# Designing a minibinder against Mog1

The target is the nuclear import protein Mog1 of *Schizosaccharomyces pombe*.

Target sequence: MVQLFGGALCADFPPKFLDASVLRQIPDNQEVFLQDSKENLTVIIELLEKIEKPFDGSVAAYHFNSIAFDNDASQRVIWRDKSLGEDDFEGMRSEKASGSSVQGCQRVLEKGKRNPESATNVAIFVNVITLIDFQTDIVISVNAPLPNTSSVPSSVENIPPSDQSIVRAALETIQRVTRSLVLVDKTVFA

Starting binder sequence: GRSAEEVLEAYEKDLDELSLALRKQKGKKAREQAKEFVKQAAKLVKGEVDPEEVEAEADEILEEAYEMLEEAREAGESKREFLKELAEYLLSR

Here is the predicted structure of the unmutated complex.
């Protein structure tokens, strides 16, 4: 179990994830993990105020689109949007929680570059566990660069075979982190 | 005085990085960090500022910045359009 937010939360991660805070400054409400593997995944866990306004989608779709705004994505596609059941966030089952999940892709330029030919396609999976008693959205995202994908795939089935293992690794990663997430110290939300 | 477009040509990358603090973060220090963003952004945008005046206004500026960001996201604005609006607001104060 990996300790998050000073041990106030804990989750299980696949092997080879390294805490990015040893490399750069990370905001106190975030945990960032970089995978030292060929899949080159990033896991980000954020503690955010629960969103209150309705929008044209799920809570996870809201946060996916917020991430796209922050990434200045030139294209975005949501492949799947679903509610999570209690078995999908089993470690949080005793909390008053609800779950939301999006799988999608964003086309992102490297910061400081304006050349569309340098843009990359990144699979981005977002699971949100909303804790109503704490007015908090716990946002778990997995970023998976797709180096052999030349255009934004309209569906997961259209991803080139050479990138399919990356997407599968991203799915297994977000499911494992989400299912294992436990709340140890509720004062983290104060 | 500076225009918002001149500010963005010089500091868009810096403002973009600072704006990441405007996600409505949860946690004891989250608001303090967001207020630091607002003070740093005001300094970049306006140049020389009175630190006591910026400190006194920081809560109001932060609340407006939160609202502006949410409106920009809902409207489908680009990040650059949002940063331009933020710079205009800061210059107007």

All structures and all effects on binding are computed rather than measured.

## Leu20 to Lys, Arg73 to Asn, Ser78 to Met

Against the target, these replacements make for a far worse predicted binder than the starting design, which remains the baseline. No reliable binding pose emerges. Of the three original residues, only Arg73 makes steady contacts, with target Ser66, Phe69 and Asp70. A short, neutral Asn probably cannot reproduce them, though the other replacements may also matter.

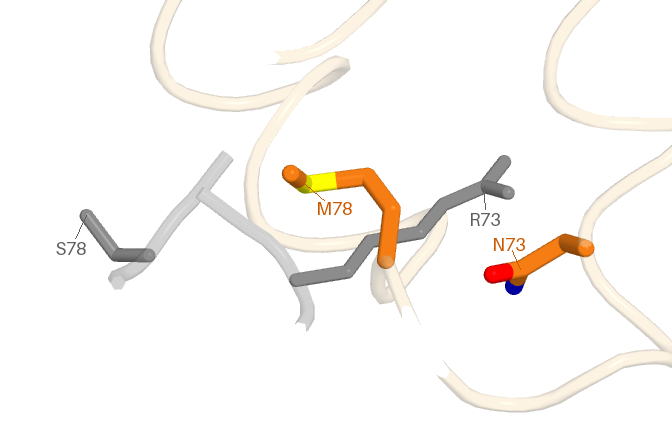
Arg73 to Asn and Ser78 to Met, with the old binder overlaid on the new pose (old side chains gray, new orange; target residues, otherwise blue, are too distant to draw). Each close-up shows one of several predicted models, with close polar atoms joined by dashes; a bond that most other predictions lack is treated as absent in the text.

## Lys24 to Glu, Gln25 to Phe, Lys26 to Pro

Introduced into the baseline, these loop replacements produce a large loss in predicted binding. Originally, binder Lys24 and Lys26 form backbone hydrogen bonds with Glu49 and Leu47 on a target strand. Proline lacks an amide hydrogen and restricts the backbone, which may explain why no convincing complex forms.

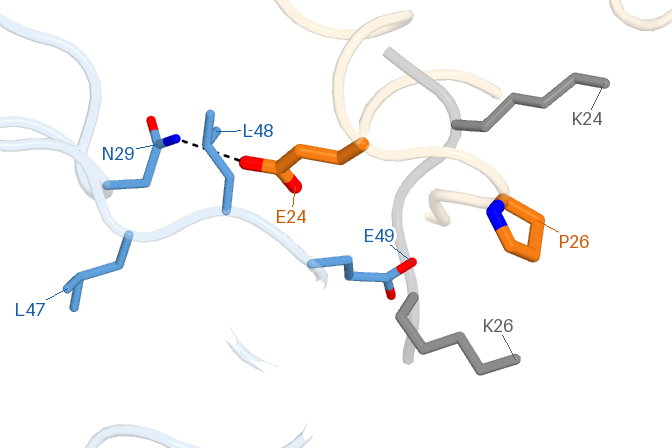
Lys26 to Pro and Lys24 to Glu, with the old binder overlaid, near target Asn29, Leu47, Leu48 and Glu49.

## Asp16 to Glu, Lys26 to Pro, Glu36 to Gln

When introduced into this binder, these replacements greatly impair modelled binding. Lys26 nestles among target Leu47, Leu48, Glu49, Thr136 and Phe189 and hydrogen-bonds to the backbone of Phe134 and Gln135; proline retains only Leu48. Binder position 16 also trades a salt bridge with target Lys111 for likely repulsion from Asp72. Position 36 makes no steady contact.

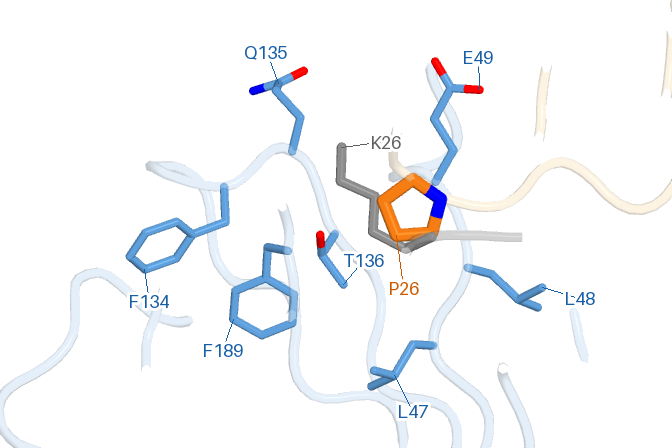
Lys26 to Pro among target Leu47, Leu48, Glu49, Thr136 and Phe189.

## Lys26 to Pro, Gly27 to Asp, Lys28 to Ile

This combination makes for a worse predicted binder. Pro26 rests against target Leu47 and Leu48 without lysine's hydrogen bonds, Ile28 loses a backbone bond to target Ala190, and Asp27 only grazes that residue. New salt bridges from binder Lys24 and Lys29 apparently cannot compensate.

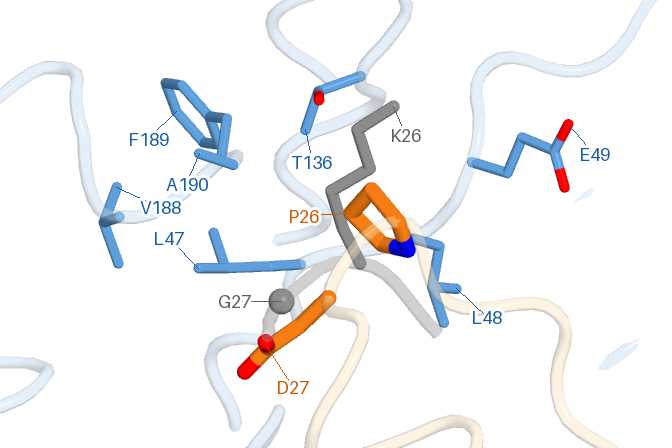
Lys26 to Pro and Gly27 to Asp near target Leu47, Leu48, Phe189 and Ala190.

## Gln25 to Ser, Lys28 to Trp

In the baseline, this pair produces essentially no net change in predicted binding and is not kept. Serine preserves glutamine's hydrogen bond and packing with target Asn29. Tryptophan merely brushes target Ala190, suggesting that the lost backbone bond there is dispensable.

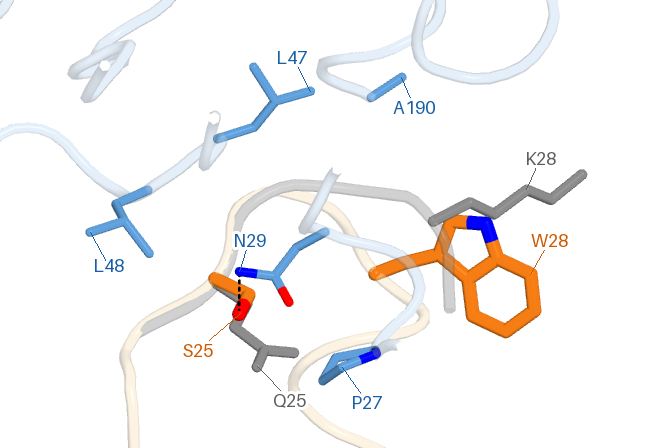
Gln25 to Ser and Lys28 to Trp near target Pro27, Asn29 and Ala190.

## Lys24 to Glu, Leu69 to Ala

These replacements are predicted to impair binding. Glu24 keeps the backbone bond to target Glu49 but brings two negative charges together. In the binder's third helix, Ala69 no longer reaches target Phe69. Either effect could contribute.

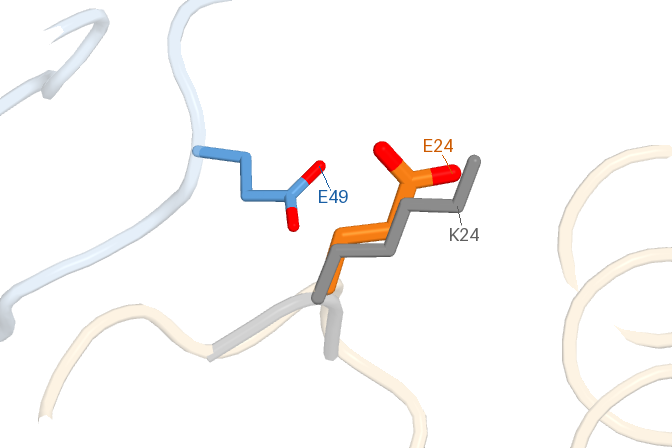
Lys24 to Glu beside target Glu49.

## Lys24 to Glu, Lys26 to Pro, Gln33 to Glu

Against Mog1, this set makes for a much worse modelled binder, with no dependable pose. Besides altering the loop that pairs with the target strand, it puts an acid in the second helix where Gln33 hydrogen-bonds to target Asp28, plausibly adding repulsion.

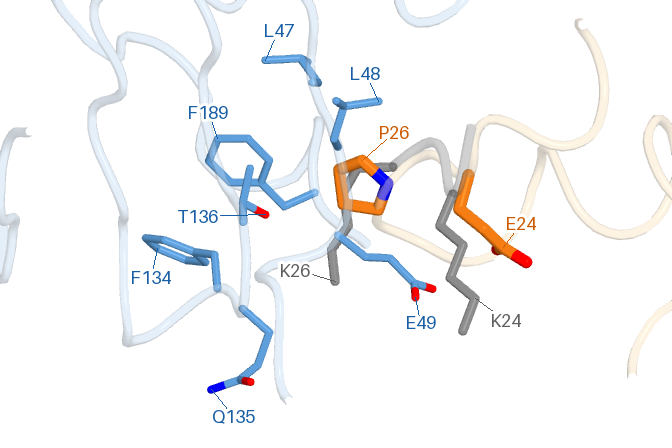
Lys26 to Pro and Lys24 to Glu with target Leu47, Glu49, Thr136 and Phe189.

## Arg23 to His, Lys26 to Ile, Lys28 to Leu

Introduced together, these replacements produce a steep loss in predicted binding. Arg23, in the first helix, forms salt bridges with target Glu46 and Asp70, which a shorter, mostly neutral histidine is unlikely to sustain. The new pose is uncertain, but removing three positive charges probably suits this acidic surface poorly.

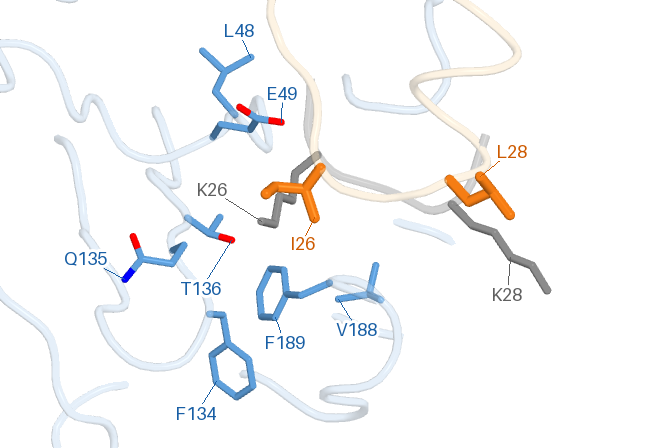
Lys26 to Ile and Lys28 to Leu with target Leu48, Glu49, Thr136 and Phe189.

## Lys24 to Glu, Ala65 to Gly, Leu69 to Val

In this binder, the three replacements severely impair computed binding and leave its placement unresolved. Glu24 may again repel target Glu49. Glycine and valine both favor helices less than the residues they replace, and could loosen the helix facing target Phe69.

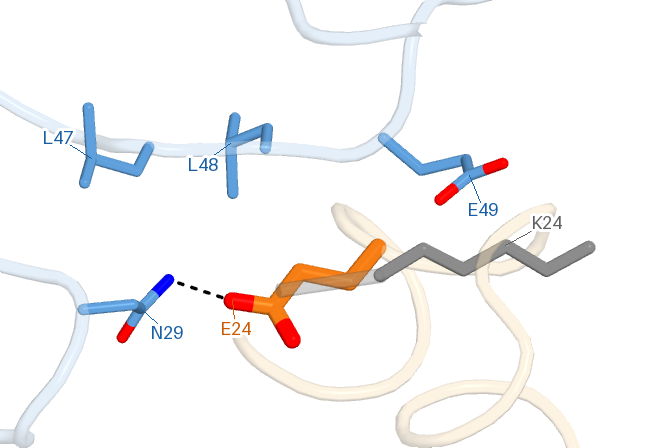
Lys24 to Glu with target Asn29, Leu47, Leu48 and Glu49.

## Gln25 to Ser, Arg73 to Tyr

This pair makes for a binder of roughly unchanged predicted strength, so the baseline stands. Ser25 again holds target Asn29. Tyr73 gives up arginine's polar bonds to target Ser66 and Asp70 but lies against Tyr62, Ser66 and Phe69, so aromatic packing may offset the loss.

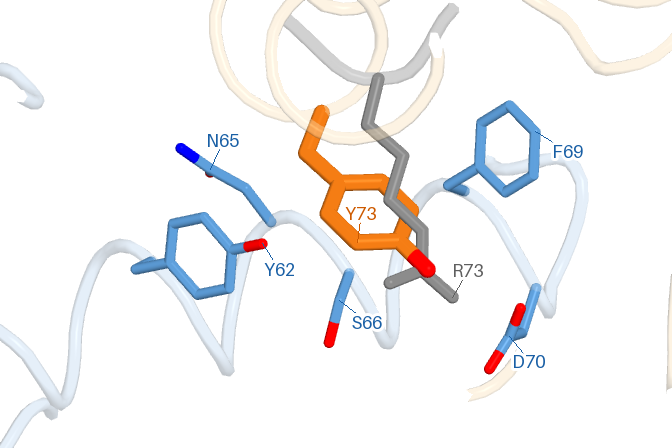
Arg73 to Tyr near target Tyr62, Ser66, Phe69 and Asp70.

## Gln25 to Phe, Glu48 to Asp

Introduced into the baseline, these replacements produce a gain in predicted binding, and both are carried forward. Phe25 exchanges a hydrogen bond to target Asn29 for broader packing across Pro27, Asn29, Glu46 and Leu48. Binder position 48 makes no steady contact, so the ring is the likelier cause. Its earlier failure probably reflects the accompanying Glu24 and Pro26.

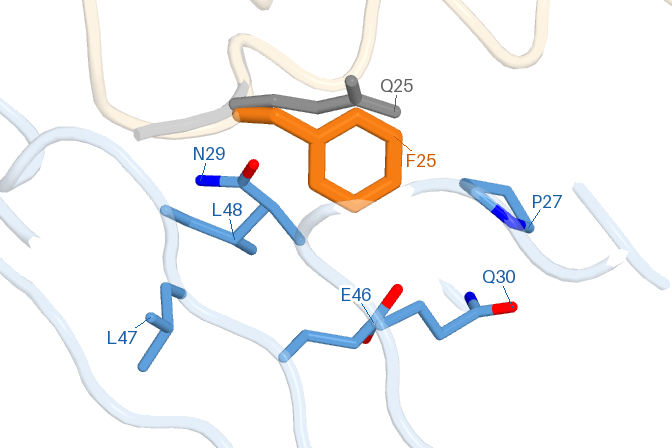
Gln25 to Phe among target Pro27, Asn29, Glu46 and Leu48.

## Lys24 to Tyr, Phe25 to Lys, Ala30 to Ser

In the new baseline, these replacements sharply impair predicted binding. Tyr24 takes over the patch that Phe25 occupied, while Lys25 and Ser30 scarcely reach the target. The backbone bonds to target Leu47 and Glu49 disappear, suggesting that filling the patch from position 24 pulls the loop out of register.

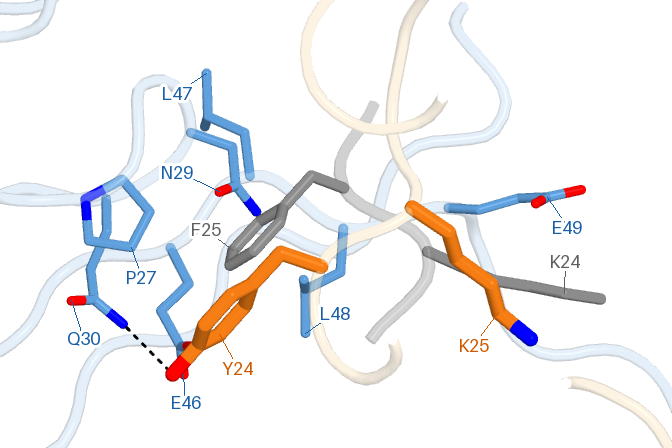
Lys24 to Tyr and Phe25 to Lys near target Pro27, Asn29, Leu48 and Glu49.

## Ala21 to Val, Arg31 to Tyr, Glu77 to Met

Against the target, this set makes for a better predicted binder, which becomes the baseline. Direct contacts do not explain the gain: positions 21 and 31 have no steady ones, and 77 still only skims target Phe69. An indirect effect is possible, since binder Lys26 gains a salt bridge with target Glu49.

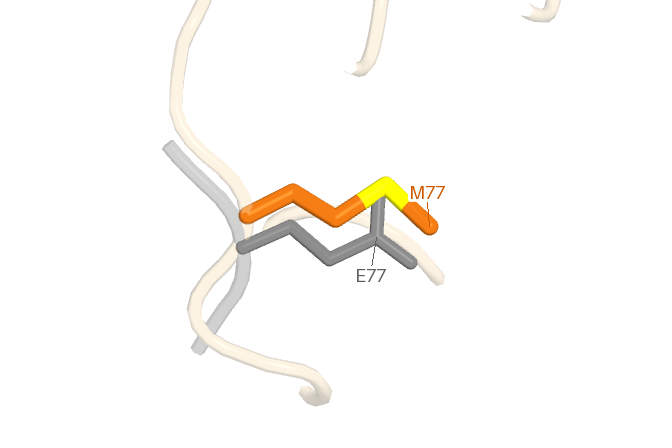
Glu77 to Met, with no target residue near enough to draw.

## Lys26 to Leu, Arg73 to Met, Arg80 to Tyr

These replacements produce a large loss in modelled binding, and no trustworthy pose remains. Leucine cannot make the polar side-chain bonds of Lys26, and methionine is a poor substitute for Arg73's hydrogen bond to target Ser66. Any relief of repulsion between binder Arg80 and target Arg114 appears insufficient.

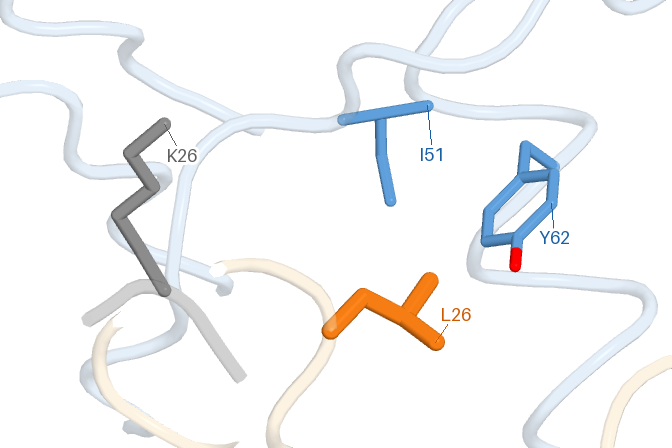
Lys26 to Leu, with the old binder overlaid, near target Ile51 and Tyr62.

## Lys13 to Pro, Gln33 to Arg, Leu69 to Lys

When introduced into this binder, these replacements improve predicted binding, and all three join the baseline. Lys69 still leans on target Phe69 while its amine adds a salt bridge to Asp70. Arg33 packs against target Asp28 in place of a hydrogen bond, and Pro13 makes no lasting contact. Lysine's dual role is a plausible explanation, though it is not tested alone.

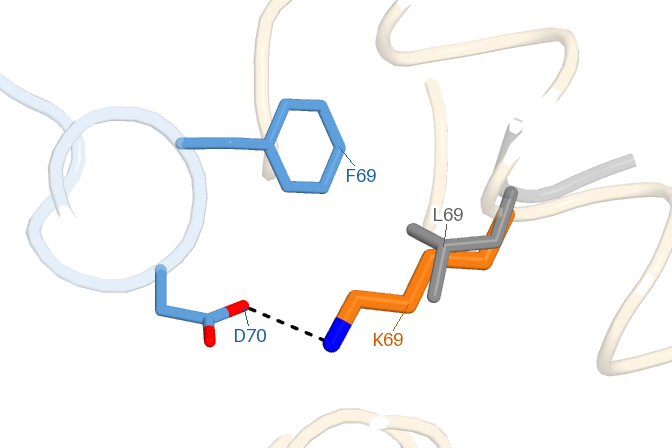
Leu69 to Lys beside target Phe69 and Asp70.

## Lys26 to Met, Ala30 to Lys, Arg73 to Leu

This set makes for a far worse predicted binder and is dropped. Met26 keeps its own backbone bonds and most packing but loses the polar links to target Glu49, Phe134 and Gln135. Leu73 loses contact with target Tyr62. Although Lys30 now pairs with target Glu49, a nearby charge apparently cannot replace these interactions.

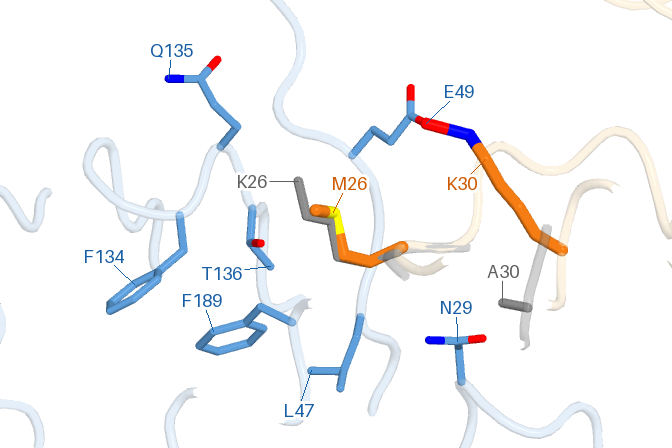
Lys26 to Met and Ala30 to Lys near target Leu47, Glu49, Phe134 and Gln135.

## The resulting design

The best design carries Lys13 to Pro, Ala21 to Val, Gln25 to Phe, Arg31 to Tyr, Gln33 to Arg, Glu48 to Asp, Leu69 to Lys and Glu77 to Met. It is predicted to bind far better than the start, through a confidently modelled interface.

Final sequence: GRSAEEVLEAYEPDLDELSLVLRKFKGKKAYERAKEFVKQAAKLVKGDVDPEEVEAEADEILEEAYEMKEEAREAGMSKREFLKELAEYLLSR

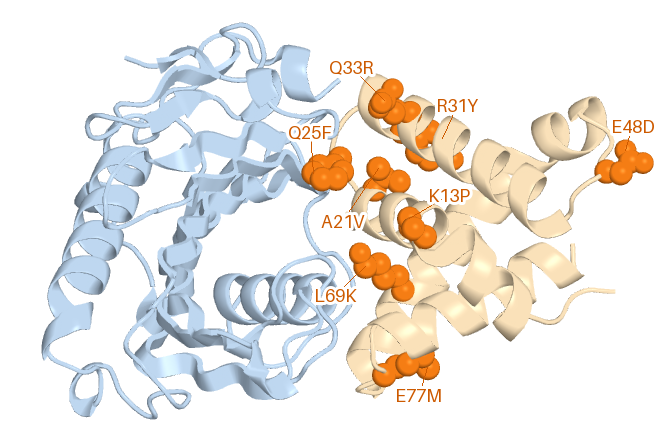
The final complex, with the target pale blue, the binder pale orange and replaced side chains as orange spheres.

## What Mog1 wants from a binder

The predictions favor a loop at binder positions 24 to 26 that pairs its backbone with the target strand at Leu47 and Glu49. They favor Arg23 and Lys24 beside the target's acids, a phenylalanine ring at 25, and lysine at 26 for both packing and polar bonds. Every design replacing Lys26 or Lys24 fares worse, although each carries other replacements too.

At the target helix bearing Phe69 and Asp70, the predictions favor long side chains that combine packing with positive charge, such as binder Lys69 and Arg73, supported by Lys79 and Phe82. Tyrosine appears tolerated at binder position 73, as do serine at 25 and tryptophan at 28.

They argue against glutamate at binder position 24, proline or purely hydrophobic residues at 26, small side chains at 69, and moving the aromatic ring from 25 to 24.